The surface this binder covered on its target, a DUF2087 domain-containing protein from Cryobacterium, was a patchwork of helices and loops, with hydrophobic side chains lying among charged ones. The binder was a helical minibinder of 83 residues.

Target sequence: MNTTQPHIDEILRAFFERELEGSRGPITRQRITRVYQRLLVCLETDAESILVGDDRVLLAAERELEPDGAFVRTMHADDLLFGLESFLREPWLDPMKQERQDQRVQLRLTSGLIRMLLLARLIDRYRYACPLAELQARIATLSRPLYPRRMQQIIPGVEPWR

Starting binder: MDRERYERVREESLAFLERWARNNGISPEIKQAIAEDPDFDAFVAREANDPDYTSMNDLRAQRRLIDLLDQLVAKYRAELAAR

Predicted complex (target, then binder):
Amino acid sequence: MNTTQPHIDEILRAFFERELEGSRGPITRQRITRVYQRLLVCLETDAESILVGDDRVLLAAERELEPDGAFVRTMHADDLLFGLESFLREPWLDPMKQERQDQRVQLRLTSGLIRMLLLARLIDRYRYACPLAELQARIATLSRPLYPRRMQQIIPGVEPWR
Amino acid sequence: MDRERYERVREESLAFLERWARNNGISPEIKQAIAEDPDFDAFVAREANDPDYTSMNDLRAQRRLIDLLDQLVAKYRAELAAR
């Protein structure tokens, strides 16, 4: 039986291809690519802490067949949403070790991913209203010190989700 | 288990239930039934005994609670439909 929901790898591929097509130059494209690879590593590394229920059995079976990318090939948008919470924590977002500009891009792309999940109706905005509000607050808090004070009320690419 | 910690986790879980029910259009009758359900009490006890629990602002705790709330809503909607 085929599901109609895309897997995380399909979602991420579509999102990052669009972001790379829309980027203004090679330095920005390099930052977007680093964020993409960092997210893939985050999701595979933190997979068991992201998952709830019995999906761990499915993940283990897929890892026996092809361990590279097993989480993103088998899981769906809900797990991506909670994986983005992991992506906002150390070591995946690390103010001490990451350059300021990489942090800005990571936060903007995280917010953009959540927006895409909502606009494509891949996650239920009412079921997850409280987690979404918390993620927005965390992104805003993490973003604030990365911009000049005069810009902190309007942070590019990190807007409340409608 | 520390009684004060249990009561804090229960208070936070009830506040979350209030907001979640509002966002999802859950009737006051079902909301009250959930708050009195033994599985809700069991959830609170498990979280209170978890040394990693910090608050209901933790998204992992929220995800666990949302999964329980979905089950309990389905339970009480089925009970109402059977009447």
């Amino acid at each position: 039986m085929n599901t109609t929901q895309p897997h995380i790898d399909e979602i991420l591929r579509a999102f990052f291809e669009r972001e790379l097509e829309g980027s203004r130059g090679p330095i920005t494209r390099q930052r977007i690519t680093r964020v993409y690879q960092r997210l893939l590593v985050c999701l595979e590394t933190d997979a068991e802490s992201i998952l709830v229920g019995d999906d761990r059995v499915l993940l283990a079976a897929e890892r026996e067949l092809e361990p590279d990318g097993a989480f993103v090939r088998t899981m769906h948008a809900d797990d991506l949403l909670f994986g983005l919470e992991s992506f906002l924590r150390e070591p995946w977002l690390d103010p001490m070790k990451q350059e300021r500009q990489d942090q800005r891009v990571q936060l903007r792309l995280t917010s953009g991913l959540i927006r895409m999940l909502l606009l494509a109706r891949l996650i239920d905005r009412y079921r997850y209203a409280c987690p979404l509000a918390e993620l927005q607050a965390r992104i805003a808090t993490l973003s604030r010190p990365l911009y000049p004070r005069r810009m902190q009320q309007i942070i590019p690419g990190v807007e409340p989700w409608r | 288990m520390d009684r004060e910690r249990y009561e804090r986790v229960r208070e936070e879980s009830l506040a979350f239930l209030e907001r979640w029910a509002r966002n999802n259009g859950i009737s006051p009758e079902i909301k009250q039934a959930i708050a009195e359900d033994p599985d809700f009490d069991a959830f609170v006890a498990r979280e209170a005994n978890d040394p990693d629990y910090t608050s209901m602002n933790d998204l992992r705790a929220q995800r666990r609670l949302i999964d329980l709330l979905d089950q309990l809503v389905a339970k009480y909607r089925a009970e109402l439909a059977a009447r």

Binder helix 4 lay across target residues I50, V52, F82 and P131, while helix 1 met the target stretch from Y126 to C130. All structures and binding changes here were computed for each variant, not measured.

The interaction between the target and the R63H variant was predicted to be essentially unaffected. In helix 4, arginine had hydrogen-bonded to the backbone of target I50, rested against V52 and F82, and formed a salt bridge with D79. Histidine kept all but the salt bridge. Binder D67 also lost its bridge to target R127, but new contacts may have compensated: binder D58 paired with target R89, and binder R64 and D67 reached target V52. The starting design remained the running best.

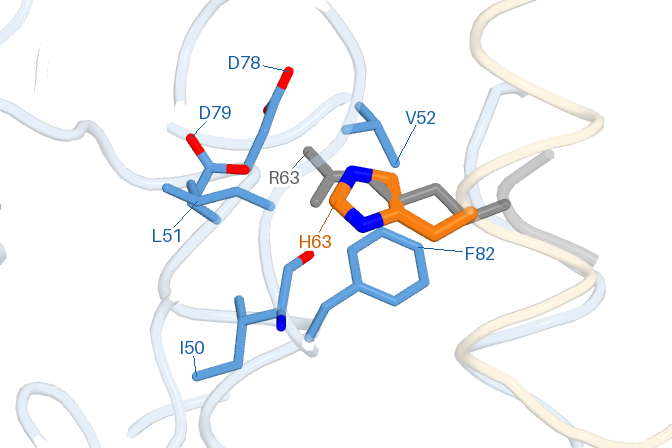
R63H beside target I50, V52, D79 and F82, with the old side chain in gray, the new one in orange and target residues in blue. Only one of the repeated predictions is pictured each time, with dashes for its possible hydrogen bonds; the text goes by what most predictions agree on, which may be fewer bonds.

Variant D58P, modelled against the target, showed a loss in affinity. This binder loop aspartate had sat near the like charge of target E85, whereas proline only grazed target R138. Removing a repulsion sounds helpful, but proline also restricts the backbone, which may have suited the loop poorly. Aspartate stayed.

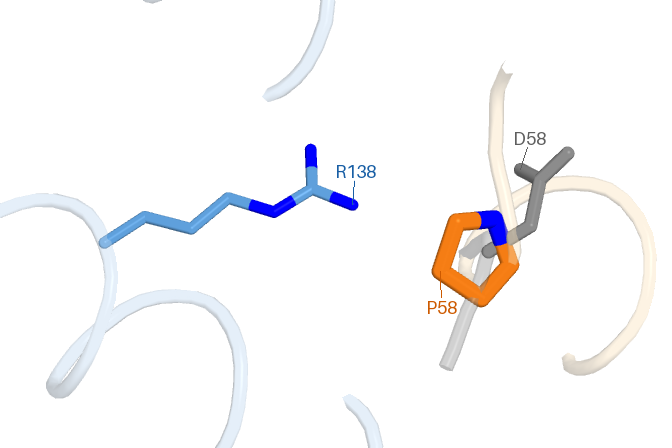
D58P with target R138.

Where L59Q was made, the binder's predicted affinity fell steeply. The helix 4 leucine had nestled among target F82, E85, P131, E134 and L135. Glutamine lost F82, and the backbone of binder N57 lost its hydrogen bond to target R138, although binder R60 gained a salt bridge with target E85. A polar amide was probably costly to bury in this largely greasy pocket, and the change was dropped.

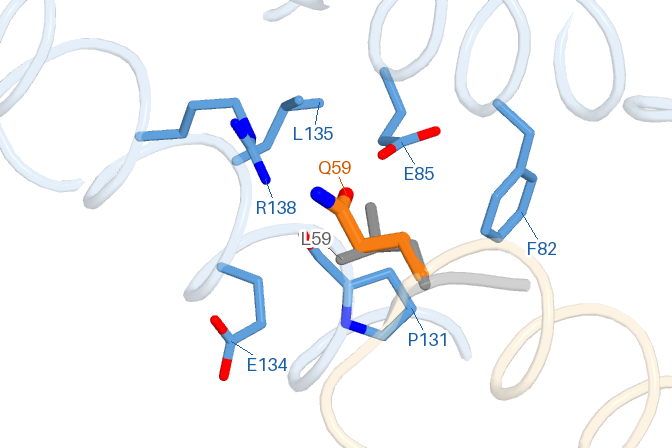
L59Q among target F82, E85, P131, E134 and L135.

For the N23I variant, predicted binding to the target improved. Asparagine in helix 1 had touched only target A129, while isoleucine reached Y126 as well. Laying a branched hydrocarbon against that tyrosine plausibly outweighed the loss of a hydrogen bond from binder N24 to the backbone of target R127. This mutant became the running best, and N23I was carried forward.

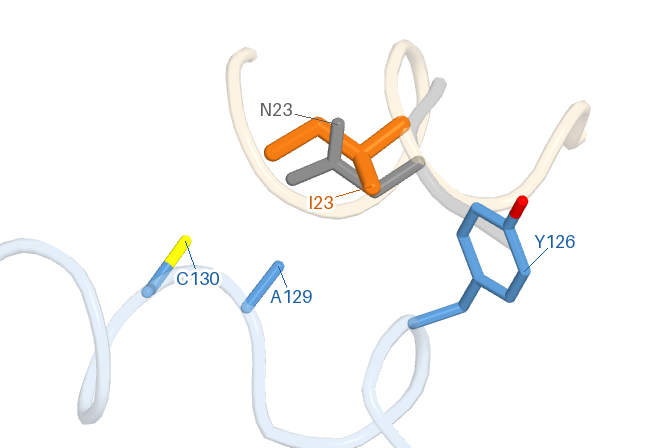
N23I next to target Y126, A129 and C130.

Honestly, the D70E mutant looked like a wash in the prediction. The helix 4 aspartate had formed a salt bridge with target R127, and the longer glutamate simply leaned against that residue. This particular bridge seemed dispensable, perhaps because binder D67 also paired with the same arginine. The change was not kept.

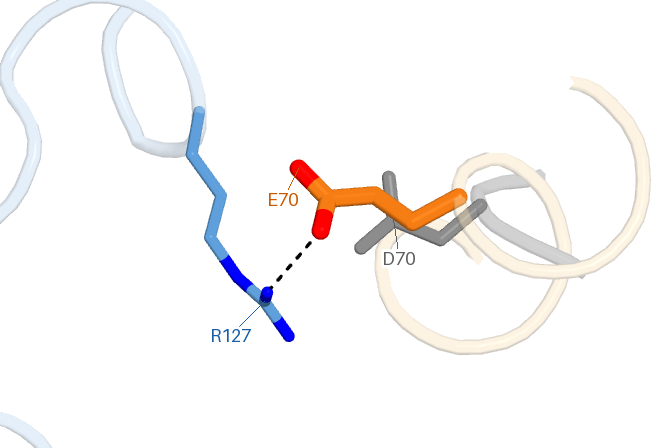
D70E alongside target R127.

The modelled interaction between the target and the A15E variant hardly moved. Neither alanine nor glutamate at this helix 1 position made a lasting contact with the target, so the added charge presumably had little to act on. The running best stood.

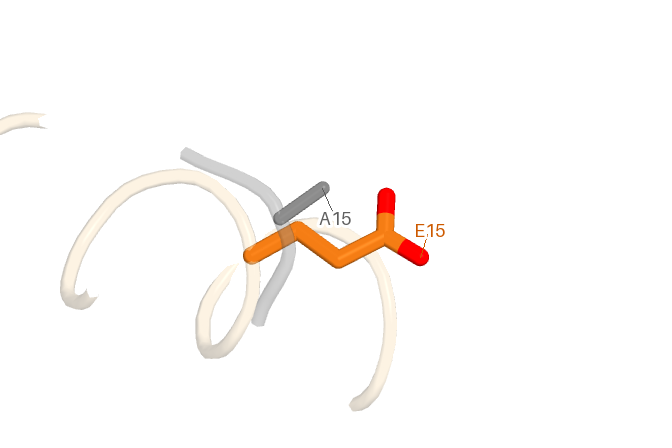
A15E on the binder, with no target residue near enough to draw.

Variant L59F came out with a loss in computed affinity and was set aside. Phenylalanine touched the same target residues as leucine, but nearby, binder Q62 came away from target P131 and binder N57 lost its backbone hydrogen bond to target R138. The repulsion between binder D58 and target E85 vanished too. The bulkier ring may have nudged this end of helix 4 out of place.

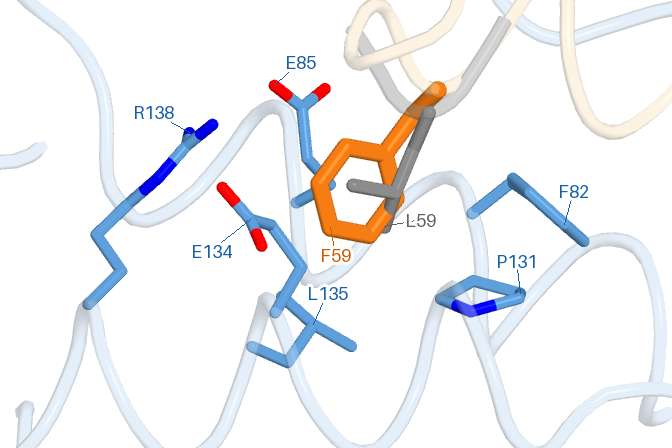
L59F surrounded by target F82, E85, P131, E134 and L135.

Where N57G was made, predicted affinity was preserved. The binder's loop asparagine had rested on target E134 and hydrogen-bonded to R138 through its backbone. Glycine gave up the first contact but kept the second, which needs no side chain and may explain the tolerance. Binder R60 also stopped packing against target S49. The change was not adopted.

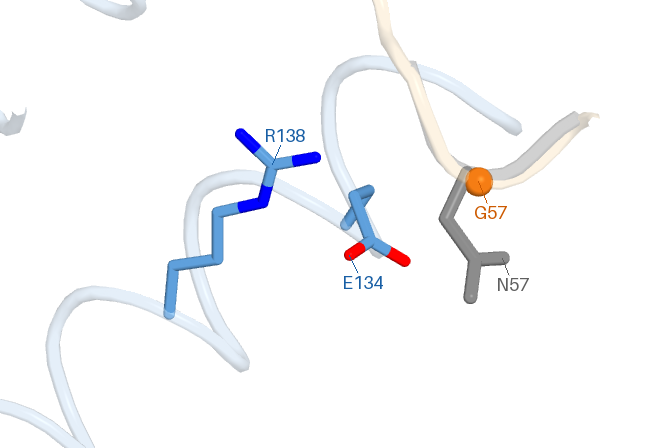
N57G near target E134 and R138.

For the R63Y variant, computed binding deteriorated sharply. Arginine had tied helix 4 to target I50, V52, D79 and F82, but with tyrosine the binder could not be placed reliably, leaving no new contacts to interpret. Since histidine had been tolerated, lost charge alone was an unlikely cause, and the larger rigid ring may simply not have fitted. Arginine remained.

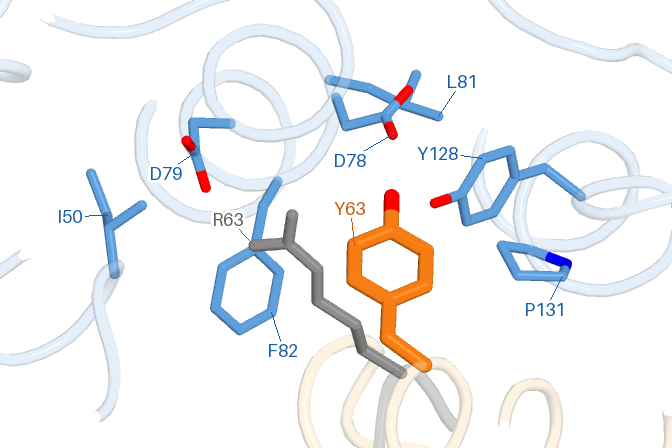
R63Y with target I50, D79, F82, Y128 and P131.

The W20F mutant looked like a draw in the model. Tryptophan in helix 1 had donated a hydrogen bond to the backbone of target R127. Phenylalanine has no side-chain donor and settled against that residue instead, suggesting that either aromatic could serve. The running best kept its tryptophan.

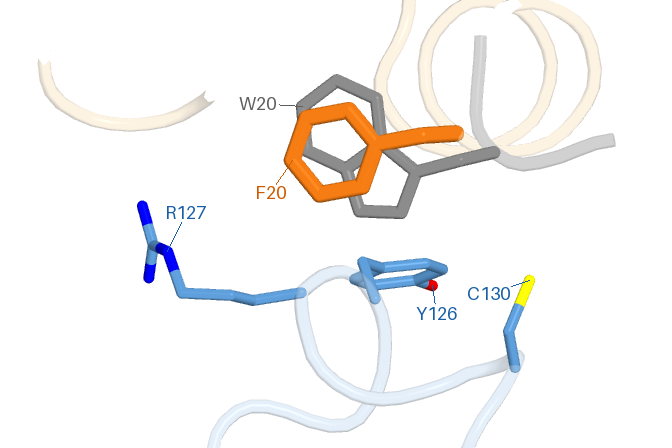
W20F beside target Y126, R127 and C130.

The interaction between the target and the R60Y variant was predicted to stay about level. The helix 4 arginine had hydrogen-bonded to target S49 and S86 while sitting near the positive charge of R89. Tyrosine removed that repulsion, lay against target S49, I50, F82 and E85, and hydrogen-bonded to S86 and the F82 backbone. The contacts did not explain why this broader footprint brought no gain, and the change was left behind.

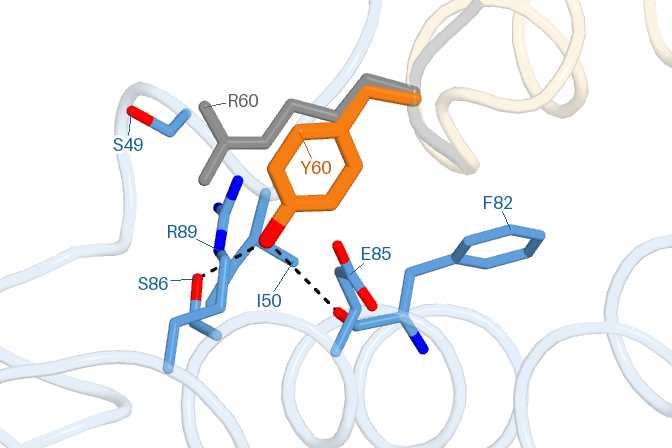
R60Y among target S49, I50, F82, E85, S86 and R89.

Variant I66D, modelled against the target, suffered a large loss in affinity and was discarded. Isoleucine in helix 4 had fitted against target R127, Y128 and P131, and the aspartate mutant had no dependable bound arrangement. A likely reason was the cost of stripping water from a carboxylate to press it against tyrosine and proline rings.

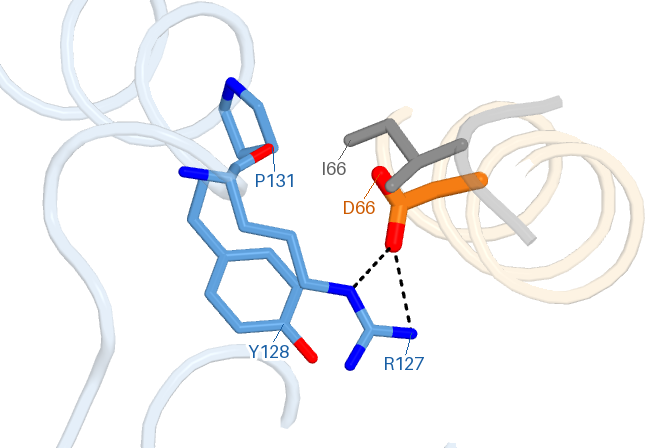
I66D facing target R127, Y128 and P131.

Where R19K was made, the binder's expected affinity held steady. Both side chains reached from helix 1 to touch target C130, and both offer a long hydrocarbon stem with a positive tip, which probably made them interchangeable. The running best was unchanged.

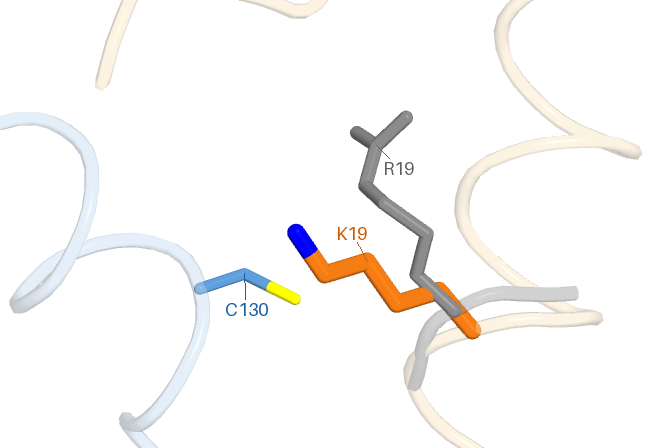
R19K next to target C130.

For the R64L variant, binding was predicted to improve. Arginine at this helix 4 position had found no consistent partner on the target, whereas leucine settled onto target V52. Binder R60 shifted too, trading its packing against target S49 for a hydrogen bond to the L51 backbone and approaching the like charge of R56. Covering the valine with a hydrophobic, helix-friendly residue was a plausible source of the gain. R64L joined N23I in the running best.

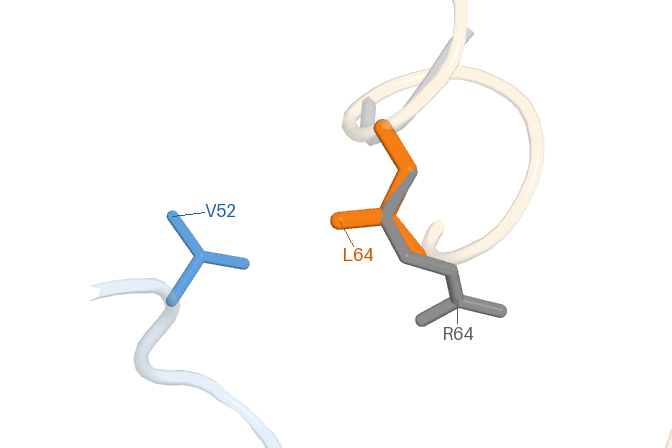
R64L with target V52.

The L59F mutant, now made on top of N23I/R64L, looked like a step backward in the prediction. The ring kept leucine's packing partners and added target R138, but the backbone hydrogen bond from binder position 59 to target E85 disappeared. Elsewhere, binder R63 packed against target D79, and binder D58 moved clear of target E85. Phenylalanine had now fallen short in two backgrounds, suggesting that the pocket preferred leucine's shape, and leucine stayed.

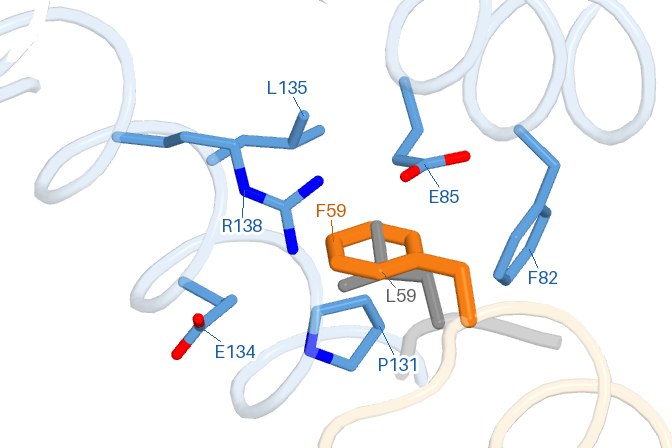
L59F amid target F82, E85, P131, E134, L135 and R138.

The best design overall was N23I/R64L, which had a confidently modelled interface and was predicted to bind better than the start.

Final binder: MDRERYERVREESLAFLERWARINGISPEIKQAIAEDPDFDAFVAREANDPDYTSMNDLRAQRLLIDLLDQLVAKYRAELAAR

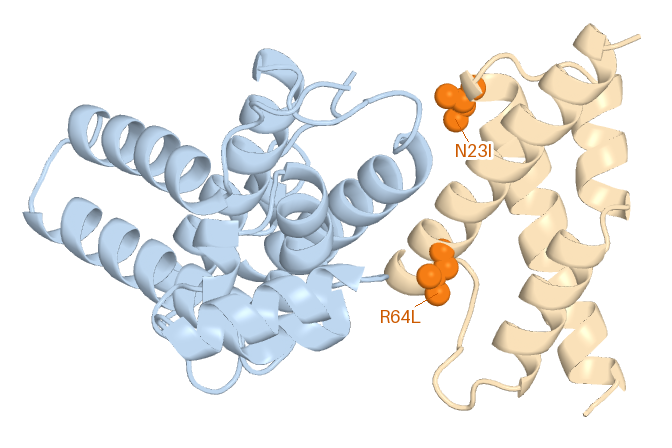
The final complex, with the target in pale blue, the binder in pale orange and the side chains changed by N23I/R64L as orange spheres.

For this target, the predictions favored a binder anchored by aliphatic side chains on helix 4: L59 in the pocket around target F82, P131 and L135, and I66 against target Y128 and P131. Binder position 63 did best with a residue that could hydrogen-bond to the target's I50 backbone while fitting against V52 and F82, as arginine and histidine both did. The predicted gains came with added hydrophobic contact, from binder I23 on target Y126 and A129 and binder L64 on target V52.

Binder positions 15, 19, 20, 57, 60 and 70 each accepted the one substitute tried, without clear benefit. The predictions argued against glutamine or phenylalanine at 59, aspartate at 66, tyrosine at 63 and proline in the loop at 58.